# Reading a nanobody interface on magnesium-dependent phosphatase 1

The target is magnesium-dependent phosphatase 1 from flowering plants (Mesangiospermae), possibly just one domain of it.

Target sequence: MGDERVKAEALQILGLFQVLPRLVVFDLDYTLWPFYCECRSKRDSPSLFKHARGIMYALKEKGIDMAIASRSPTPDIARVFLDKLELQSMFVAQVTRNSVHLG

The binder is a 118-residue nanobody (VHH), numbered sequentially along its chain without an antibody numbering scheme.

Starting design: QVQLVESGGGLVQPGGSLRLSCVASGFTFDGYLDNWFRQAPGKEREFVAGVDSEDDDTYYADSVKGRFTVSRDDAKNTVYLQMNSLKPEDTGVYYCKRFVLNSFKTLWGQGTQVTVSS

Co-folded model of the target and the binder:
Amino acid sequence: MGDERVKAEALQILGLFQVLPRLVVFDLDYTLWPFYCECRSKRDSPSLFKHARGIMYALKEKGIDMAIASRSPTPDIARVFLDKLELQSMFVAQVTRNSVHLG
Amino acid sequence: QVQLVESGGGLVQPGGSLRLSCVASGFTFDGYLDNWFRQAPGKEREFVAGVDSEDDDTYYADSVKGRFTVSRDDAKNTVYLQMNSLKPEDTGVYYCKRFVLNSFKTLWGQGTQVTVSS
């Protein structure tokens, strides 16, 4: 699957740094997935961009924390989608419009 | 340090064409998504087009499908937006957006103005 190839490429890039960050912050809409959450239903089956999961696996393998900072007006839909994609445990915090969630 | 610089904007008549460029300087992770957004006066930024560099899949807003084409030139670290059949509704500041692993954050360019007016 493309996830393992992307993970390997990301690990090679991370290996170029003498010092890695402790935290990487992601946006959601059109960064991890190709849509706006507010244009979706909680009943939808979401998918990520093909590069996203492999990159997150590489960061996790290197012990780098990940957090979400999203300007989405529908953070409830975003959280449902993260659950469906089995990504909730990947993030230590989720900062959205008018809220902060720690994982 | 990584910077994104858009260029290629201008004034064009309806039905005309423009080609925008987004050049990334510095270290970049070329496996990432390159997106174009636009913002009309008084409106929020909206997605226009994007390309996933892993498999060159492209994504388009419904309003631009069939008229705009996004592409990449990895050798120049540049993403292009070819805009054909331009309409007044396409007027706005066009921004490129990229997540760059070696900067560990999402980057935005400064924007380039596109004006479609008769």

The site on the target includes helical residues such as Val6, Ala10, Ile13, Leu14, His51 and Ile55, the strand from Val24 to Phe26, and loop residues such as Phe17, Pro21, Tyr30, Thr31, Pro34, Tyr36, Phe49 and Lys50.

All structures and binding outcomes here are computed, and none has been checked by experiment. Every edit is made in the binder, and each variant is compared with the parent sequence, the best design up to that point.

## CDR2 and its neighboring loops

Binder Asp52, in CDR2, hydrogen-bonds to target His51 and the backbone of target Lys50. Is D52W positive, negative or null for affinity?

Negative, by prediction. The variant has no dependable docked structure. Tryptophan cannot accept hydrogen bonds as a carboxylate does, and its bulk probably fits poorly here.

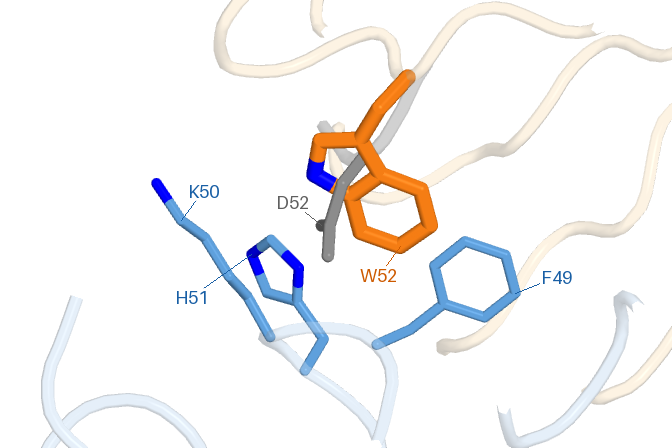
D52W beside target Phe49, Lys50 and His51, with the old side chain gray, the new one orange and the target's residues blue. Only one of the repeated predictions is pictured each time, with dashes for its possible hydrogen bonds; only those that persist from model to model count as bonds in the text.

Binder Tyr59, also in CDR2, rests against target Pro34 and Phe49. Does Y59W represent an improvement in binding?

No, a predicted regression. The nanobody can no longer be placed with confidence. Both side chains are aromatic, so the larger outline of the indole may be the problem.

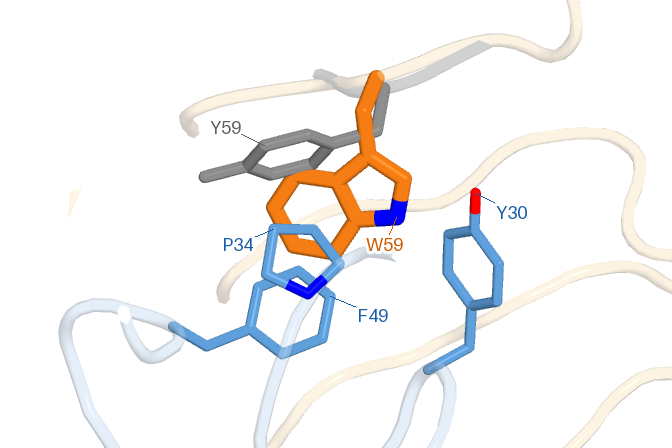
Y59W overlaid on the parent's pose, near target Tyr30, Pro34 and Phe49.

In the binder, CDR1's Phe29 touches target Ile13, and CDR2's Asp55 forms a salt bridge with target Lys50. CDR3's Phe104 lies against target Leu14, Phe17, Pro21 and Val24. Does F29K/D55E/F104D impair binding?

Yes, binding is predicted to suffer, and no clear binding mode emerges. Two aromatic rings facing nonpolar surfaces become charged groups, which are costly to bury. That is a plausible cause, but the three edits cannot be separated.

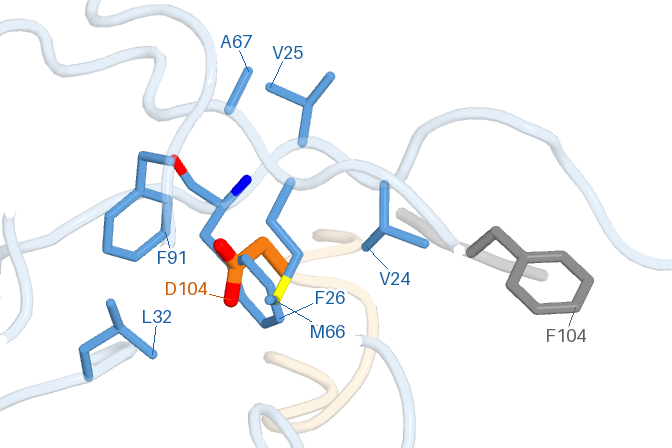
F104D overlaid on the parent's pose, near target Val24, Val25 and Phe26.

D52W/E54L/N102M replaces the binder's hydrogen-bonding Asp52 along with two other residues. Glu54 touches target Val6 and His51 and lies near the like-charged Glu9, while CDR3's Asn102 touches target Phe17. Is this variant an upgrade or a downgrade?

A predicted downgrade, with the docking left uncertain. D52W has that effect alone, so little can be learned about the other two edits.

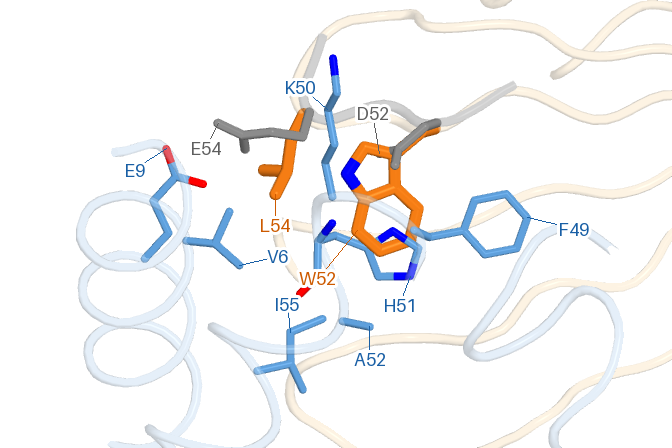
E54L and D52W overlaid on the parent's pose, near target Val6, Glu9, Lys50 and His51.

## CDR3 and the loops across from it

Binder Ser103, in CDR3, makes no lasting contact with the target. Would S103G hurt how this binder sticks?

No, it is expected to help, and S103G joins the parent sequence. Gly103 makes no lasting contact either, so contacts do not explain the gain. Glycine may allow a backbone shape that seats the neighboring residues better.

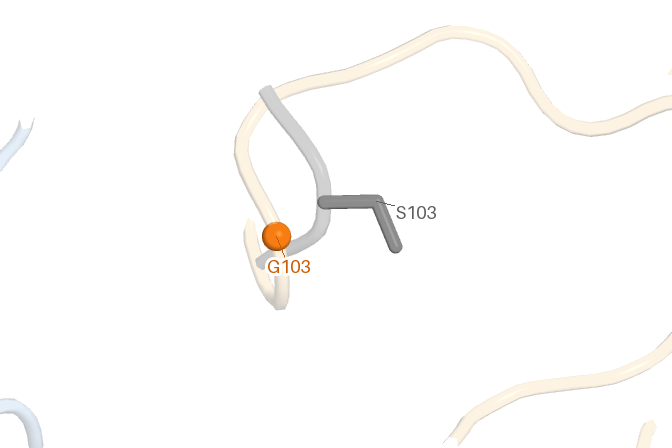
S103G, with no target residue close enough to be drawn.

In this parent, binder Asp52 keeps its hydrogen bonds and also lies against target Phe49 and His51. Would D52W count as an affinity-maturing change here?

No, it sharply erodes predicted affinity. The model finds no trustworthy arrangement, which suggests that the CDR3 edit leaves the need for a polar partner at position 52 unchanged.

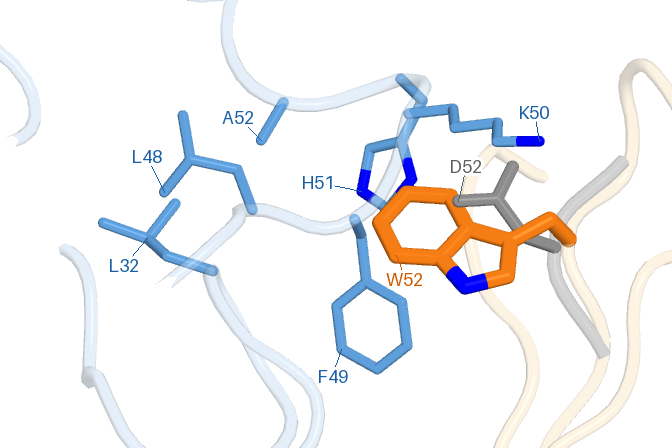
D52W overlaid on the parent's pose, near target Phe49, Lys50 and His51.

Binder Tyr32, in CDR1, contacts target Ile13, His51 and Ile55. Binder Glu54 now forms a salt bridge with target Arg5 and touches Val6, Lys50 and His51. Binder Phe104 covers target Leu14, Phe17, Leu20, Pro21 and Val24. Is Y32S/E54S/F104W positive, negative or null for affinity?

Strongly negative in the prediction, with no reliable complex. The serines remove a ring and a salt-bridging charge, while tryptophan adds bulk. Any of these could contribute.

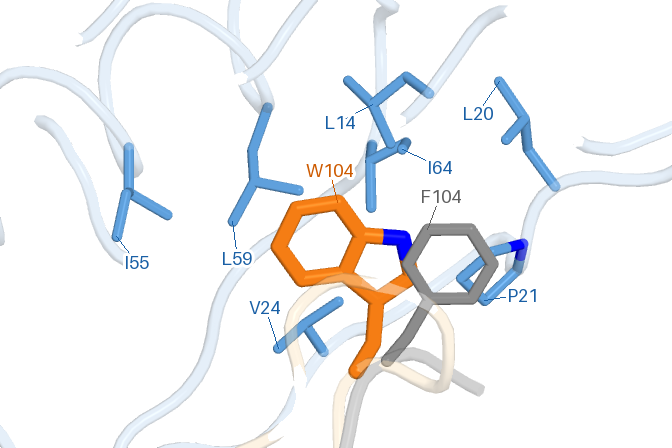
F104W among target Leu14, Leu20, Pro21 and Val24.

## CDR3 along the target's strand and helices

Binder Phe99 sits against target Phe26 and Ile55. Does F99W improve binding?

No, predicted binding is about the same, and the parent keeps Phe99. Trp99 touches the same two residues. There appears to be room for a larger ring, but size alone brings no new partner.

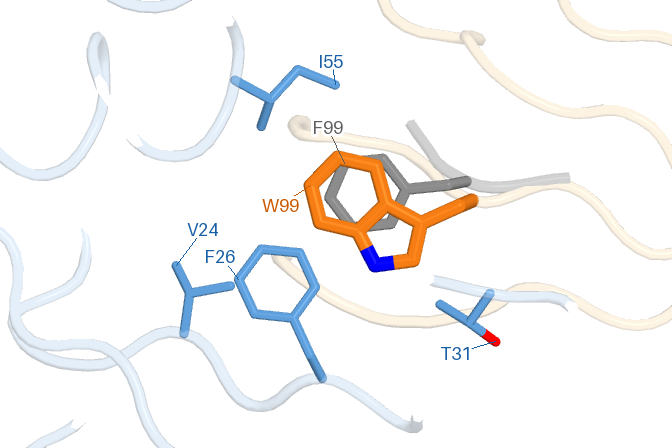
F99W near target Val24, Phe26, Thr31 and Ile55.

F104Y adds a hydroxyl to the binder ring that covers the target's nonpolar patch from Leu14 to Val24. Does it impair binding?

Yes, in the model it does. Of the ring's former partners, Tyr104 keeps only target Pro21. Elsewhere, binder Phe29 gains target Phe17 and binder Asp30 loses target Ile13. The hydroxyl probably suits this greasy patch poorly and shifts the ring.

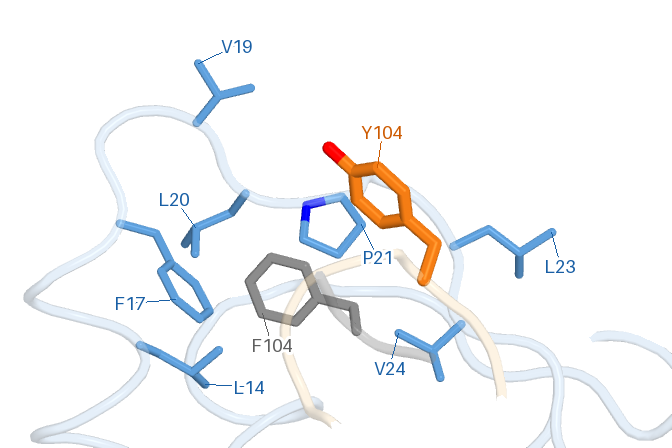
F104Y near target Leu14, Phe17, Leu20, Pro21 and Val24.

F104W, on its own, enlarges the same binder ring. Is it an upgrade or a downgrade?

A computed downgrade. Trp104 still reaches target Leu14, Phe17, Leu20 and Pro21, but loses Val24. Phenylalanine seems to fit better than either larger ring. Because this variant still docks, the greater loss with Y32S/E54S/F104W probably involves one or both serines.

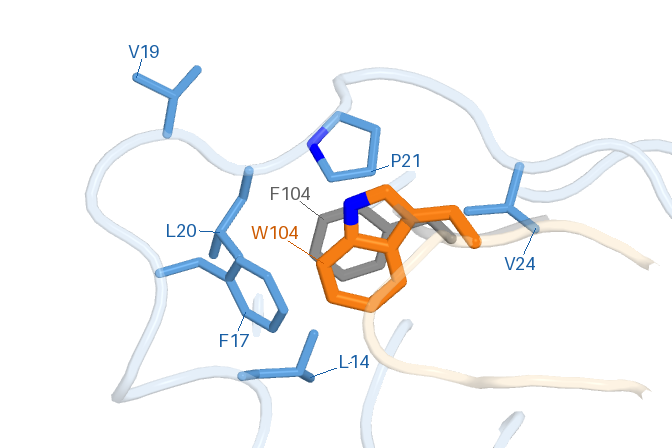
F104W near target Leu14, Phe17, Leu20, Pro21 and Val24.

Binder Leu101 nestles against Ala10 and Ile13 on a target helix. Would L101F hurt binding?

Yes, it is predicted to hurt badly, and no convincing docked structure remains. Both residues are hydrophobic, so shape is the likely issue: a broad, rigid ring may not fit where leucine does.

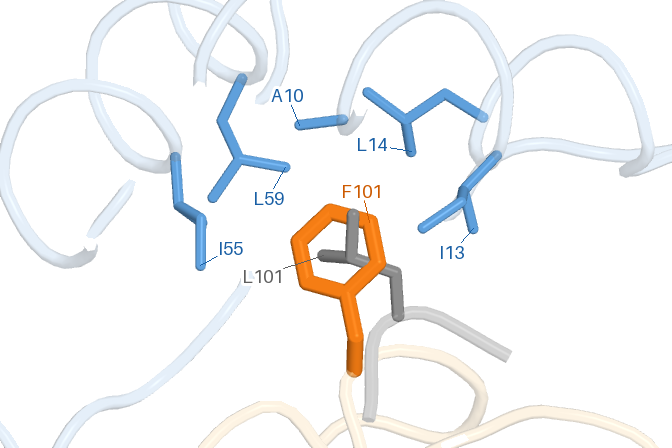
L101F near target Ala10, Ile13, Leu14 and Ile55.

Binder Thr106 only grazes target Thr31. Would T106Q mature affinity?

No, predicted affinity stays flat, and the edit is not kept. Gln106 brushes target Asp27 and Thr31, apparently too lightly to matter.

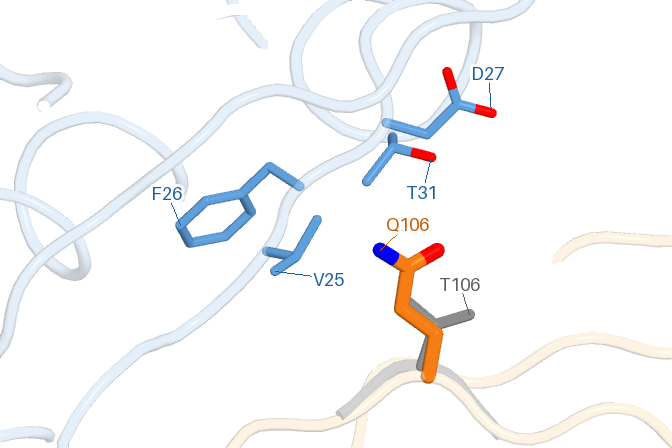
T106Q near target Phe26, Asp27 and Thr31.

## Around target Phe49 and His51

Binder Tyr59 still lies against target Pro34 and Phe49. Is Y59R positive, negative or null for affinity?

Negative, most likely. Arg59 keeps both contacts in the model, but binder Leu33 loses target Thr31, and binder Asp52 loses its hydrogen bond to the target's Lys50 backbone. A flexible, charged chain may support this region less well than tyrosine's ring, even while touching the same residues.

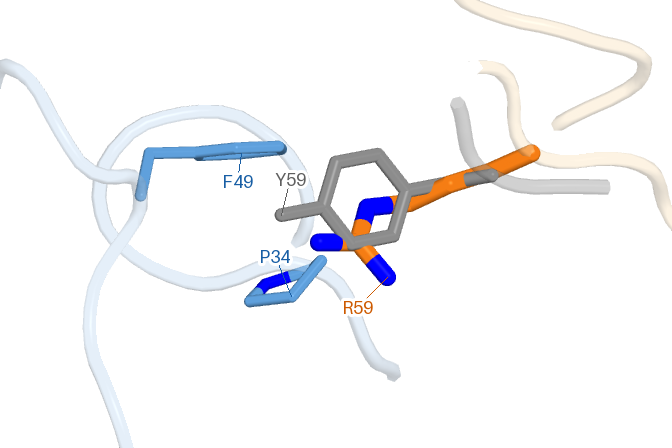
Y59R beside target Pro34 and Phe49.

E54D/Y59L/L101M shortens the binder's salt bridge partner for target Arg5. It also replaces the ring on target Pro34 and Phe49 and the leucine on target Ala10 and Ile13. Does it represent an improvement?

No, a large predicted regression, with no well-defined placement. Each edit keeps some of the old chemistry but alters reach or shape. None is tested alone, so the cause remains open.

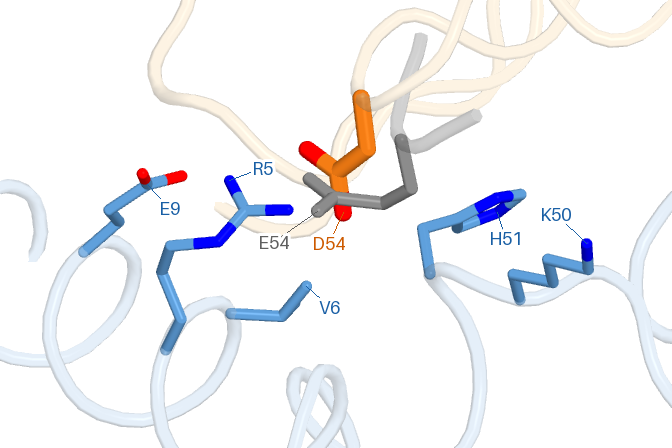
E54D overlaid on the parent's pose, near target Arg5, Val6, Glu9, Lys50 and His51.

Binder Leu33, in CDR1, contacts target Thr31, Phe49 and His51. Does L33F impair binding?

Yes, the prediction is for weaker binding. Phe33 keeps target Thr31 and Phe49 but trades His51 for Ala52, and binder Asp30 loses target Ile13. The larger side chain may nudge CDR1 out of position.

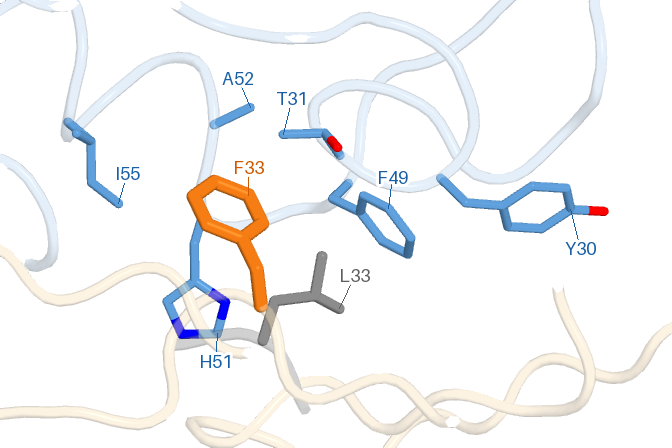
L33F near target Thr31, Phe49, His51 and Ala52.

Binder Tyr32 touches target Ile13, His51 and Ile55, and binder Asp52 hydrogen-bonds to target Lys50 and His51. Binder Glu54 pairs with target Arg5 but lies close to Glu9. Is Y32F/D52E/E54P an upgrade or a downgrade?

A predicted upgrade, and all three edits enter the parent sequence. Phe32 keeps the old contacts and adds target Val6 and Glu9. Glu52 retains the hydrogen bonds and adds one to the target's His51 backbone. Pro54 simply rests against target Arg5, so that salt bridge is gone, as is the one from binder Asp55 to target Lys50.

Glutamate's longer reach, broader packing by Phe32 and the removal of a negative charge near target Glu9 could each help. The gain belongs to the set.

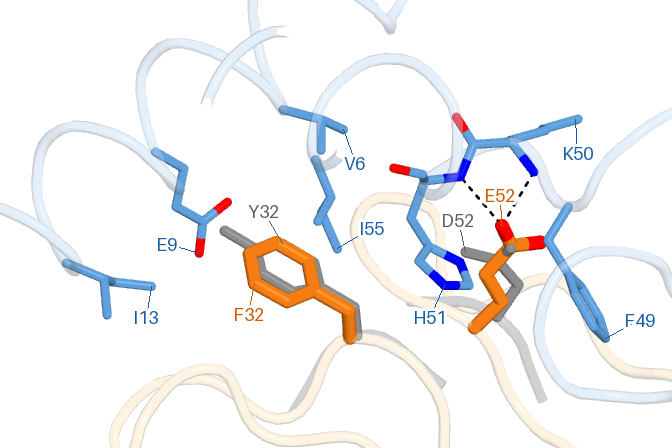
Y32F and D52E near target Val6, Glu9, Ile13, Lys50, His51 and Ile55.

## The target's Thr31 and His51 region

Binder Glu52 lies along target Phe49, Lys50 and His51, hydrogen-bonding to the backbone of the latter two and to the His51 side chain. Would E52W hurt binding?

Yes, a severe loss is predicted, and the docking becomes unreliable. As with aspartate, the likely cost is trading a well-placed hydrogen-bond acceptor for a bulky ring.

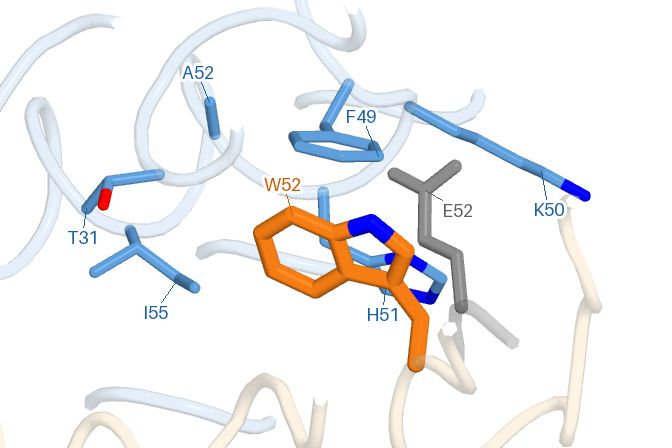
E52W near target Phe49, Lys50, His51 and Ile55.

Binder Phe99 contacts target Phe26 and Ile55. Would F99Y be an affinity-maturing change?

Yes, it raises predicted affinity and joins the parent sequence. Tyr99 lies against target Thr31 and hydrogen-bonds to it and to the backbone of target Tyr30. Binder Phe104 takes over target Phe26 and Ile55 while giving up Leu14, and binder Asp30 gains target Phe17. Binder Lys97 loses its hydrogen bond to target Thr31, and binder Pro54 leaves target Arg5.

The hydroxyl probably helps because it finds polar partners here, which the tryptophan at this position and the tyrosine at 104 do not.

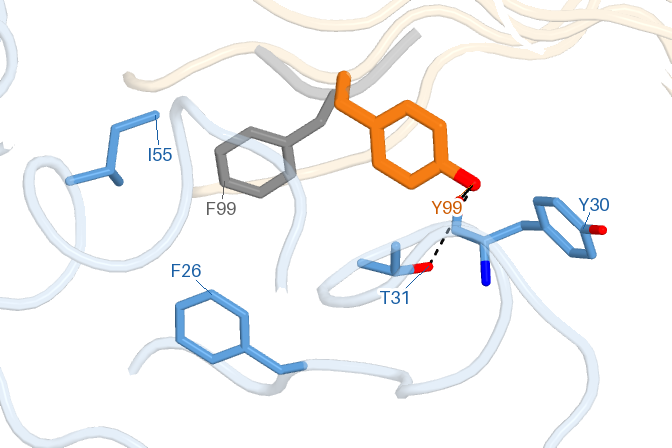
F99Y near target Phe26, Tyr30, Thr31 and Ile55.

With Tyr99 in place, binder Glu52 keeps the same hydrogen bonds to target Lys50 and His51. Is E52W positive, negative or null for affinity in this setting?

Strongly negative, by prediction. No credible complex forms in the model, so the new hydrogen bonds in CDR3 apparently cannot make up for disrupting this position.

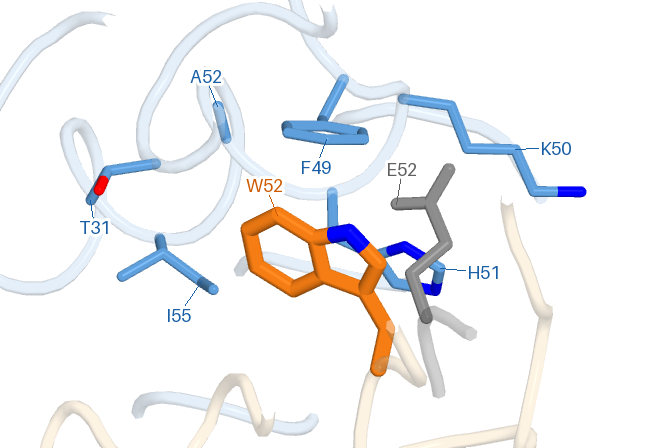
E52W near target Thr31, Phe49, Lys50 and His51.

## What this target wants from a binder

The best design carries Y32F/D52E/E54P/F99Y/S103G. It is predicted to bind far better than the starting design, and its interface is modelled with confidence.

Final design: QVQLVESGGGLVQPGGSLRLSCVASGFTFDGFLDNWFRQAPGKEREFVAGVESPDDDTYYADSVKGRFTVSRDDAKNTVYLQMNSLKPEDTGVYYCKRYVLNGFKTLWGQGTQVTVSS

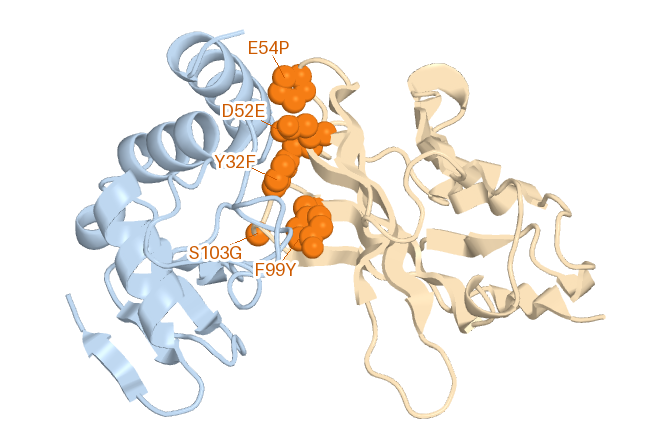
The whole final complex, with the target pale blue, the binder pale orange and the side chains that differ from the start shown as orange spheres.

The predictions favor two polar anchors. One is an acidic residue at binder position 52, glutamate in the best design, bonded to target Lys50 and His51. The other is tyrosine at binder position 99, bonded to target Thr31 and the Tyr30 backbone.

Around them, the predictions favor closely fitted packing. Binder Leu101 meets target Ala10, Ile13 and Ile55, while binder Phe104 covers target Val24, Phe26 and Ile55. Binder Leu33 sits on target Phe49 and His51, and binder Tyr59 on target Pro34 and Phe49. Glycine is preferred to serine at binder position 103 despite making no steady contact. The binder's Phe32 and Pro54, like its Glu52, are supported only as part of a combined change.

Other modelled contacts come from unchanged residues whose importance is not tested individually. These include binder Phe29 on target Ile13, Leu16 and Phe17, binder Asn35 and Phe47 at target Tyr30, and a salt bridge from binder Asp57 to target Lys50.

The predictions disfavor tryptophan at binder positions 52, 59 and 104, phenylalanine at 33 and 101, arginine at 59, and tyrosine at 104. Extra bulk alone brings no predicted gain at any position tried, and added polar groups appear to pay off where the target offers hydrogen-bond partners.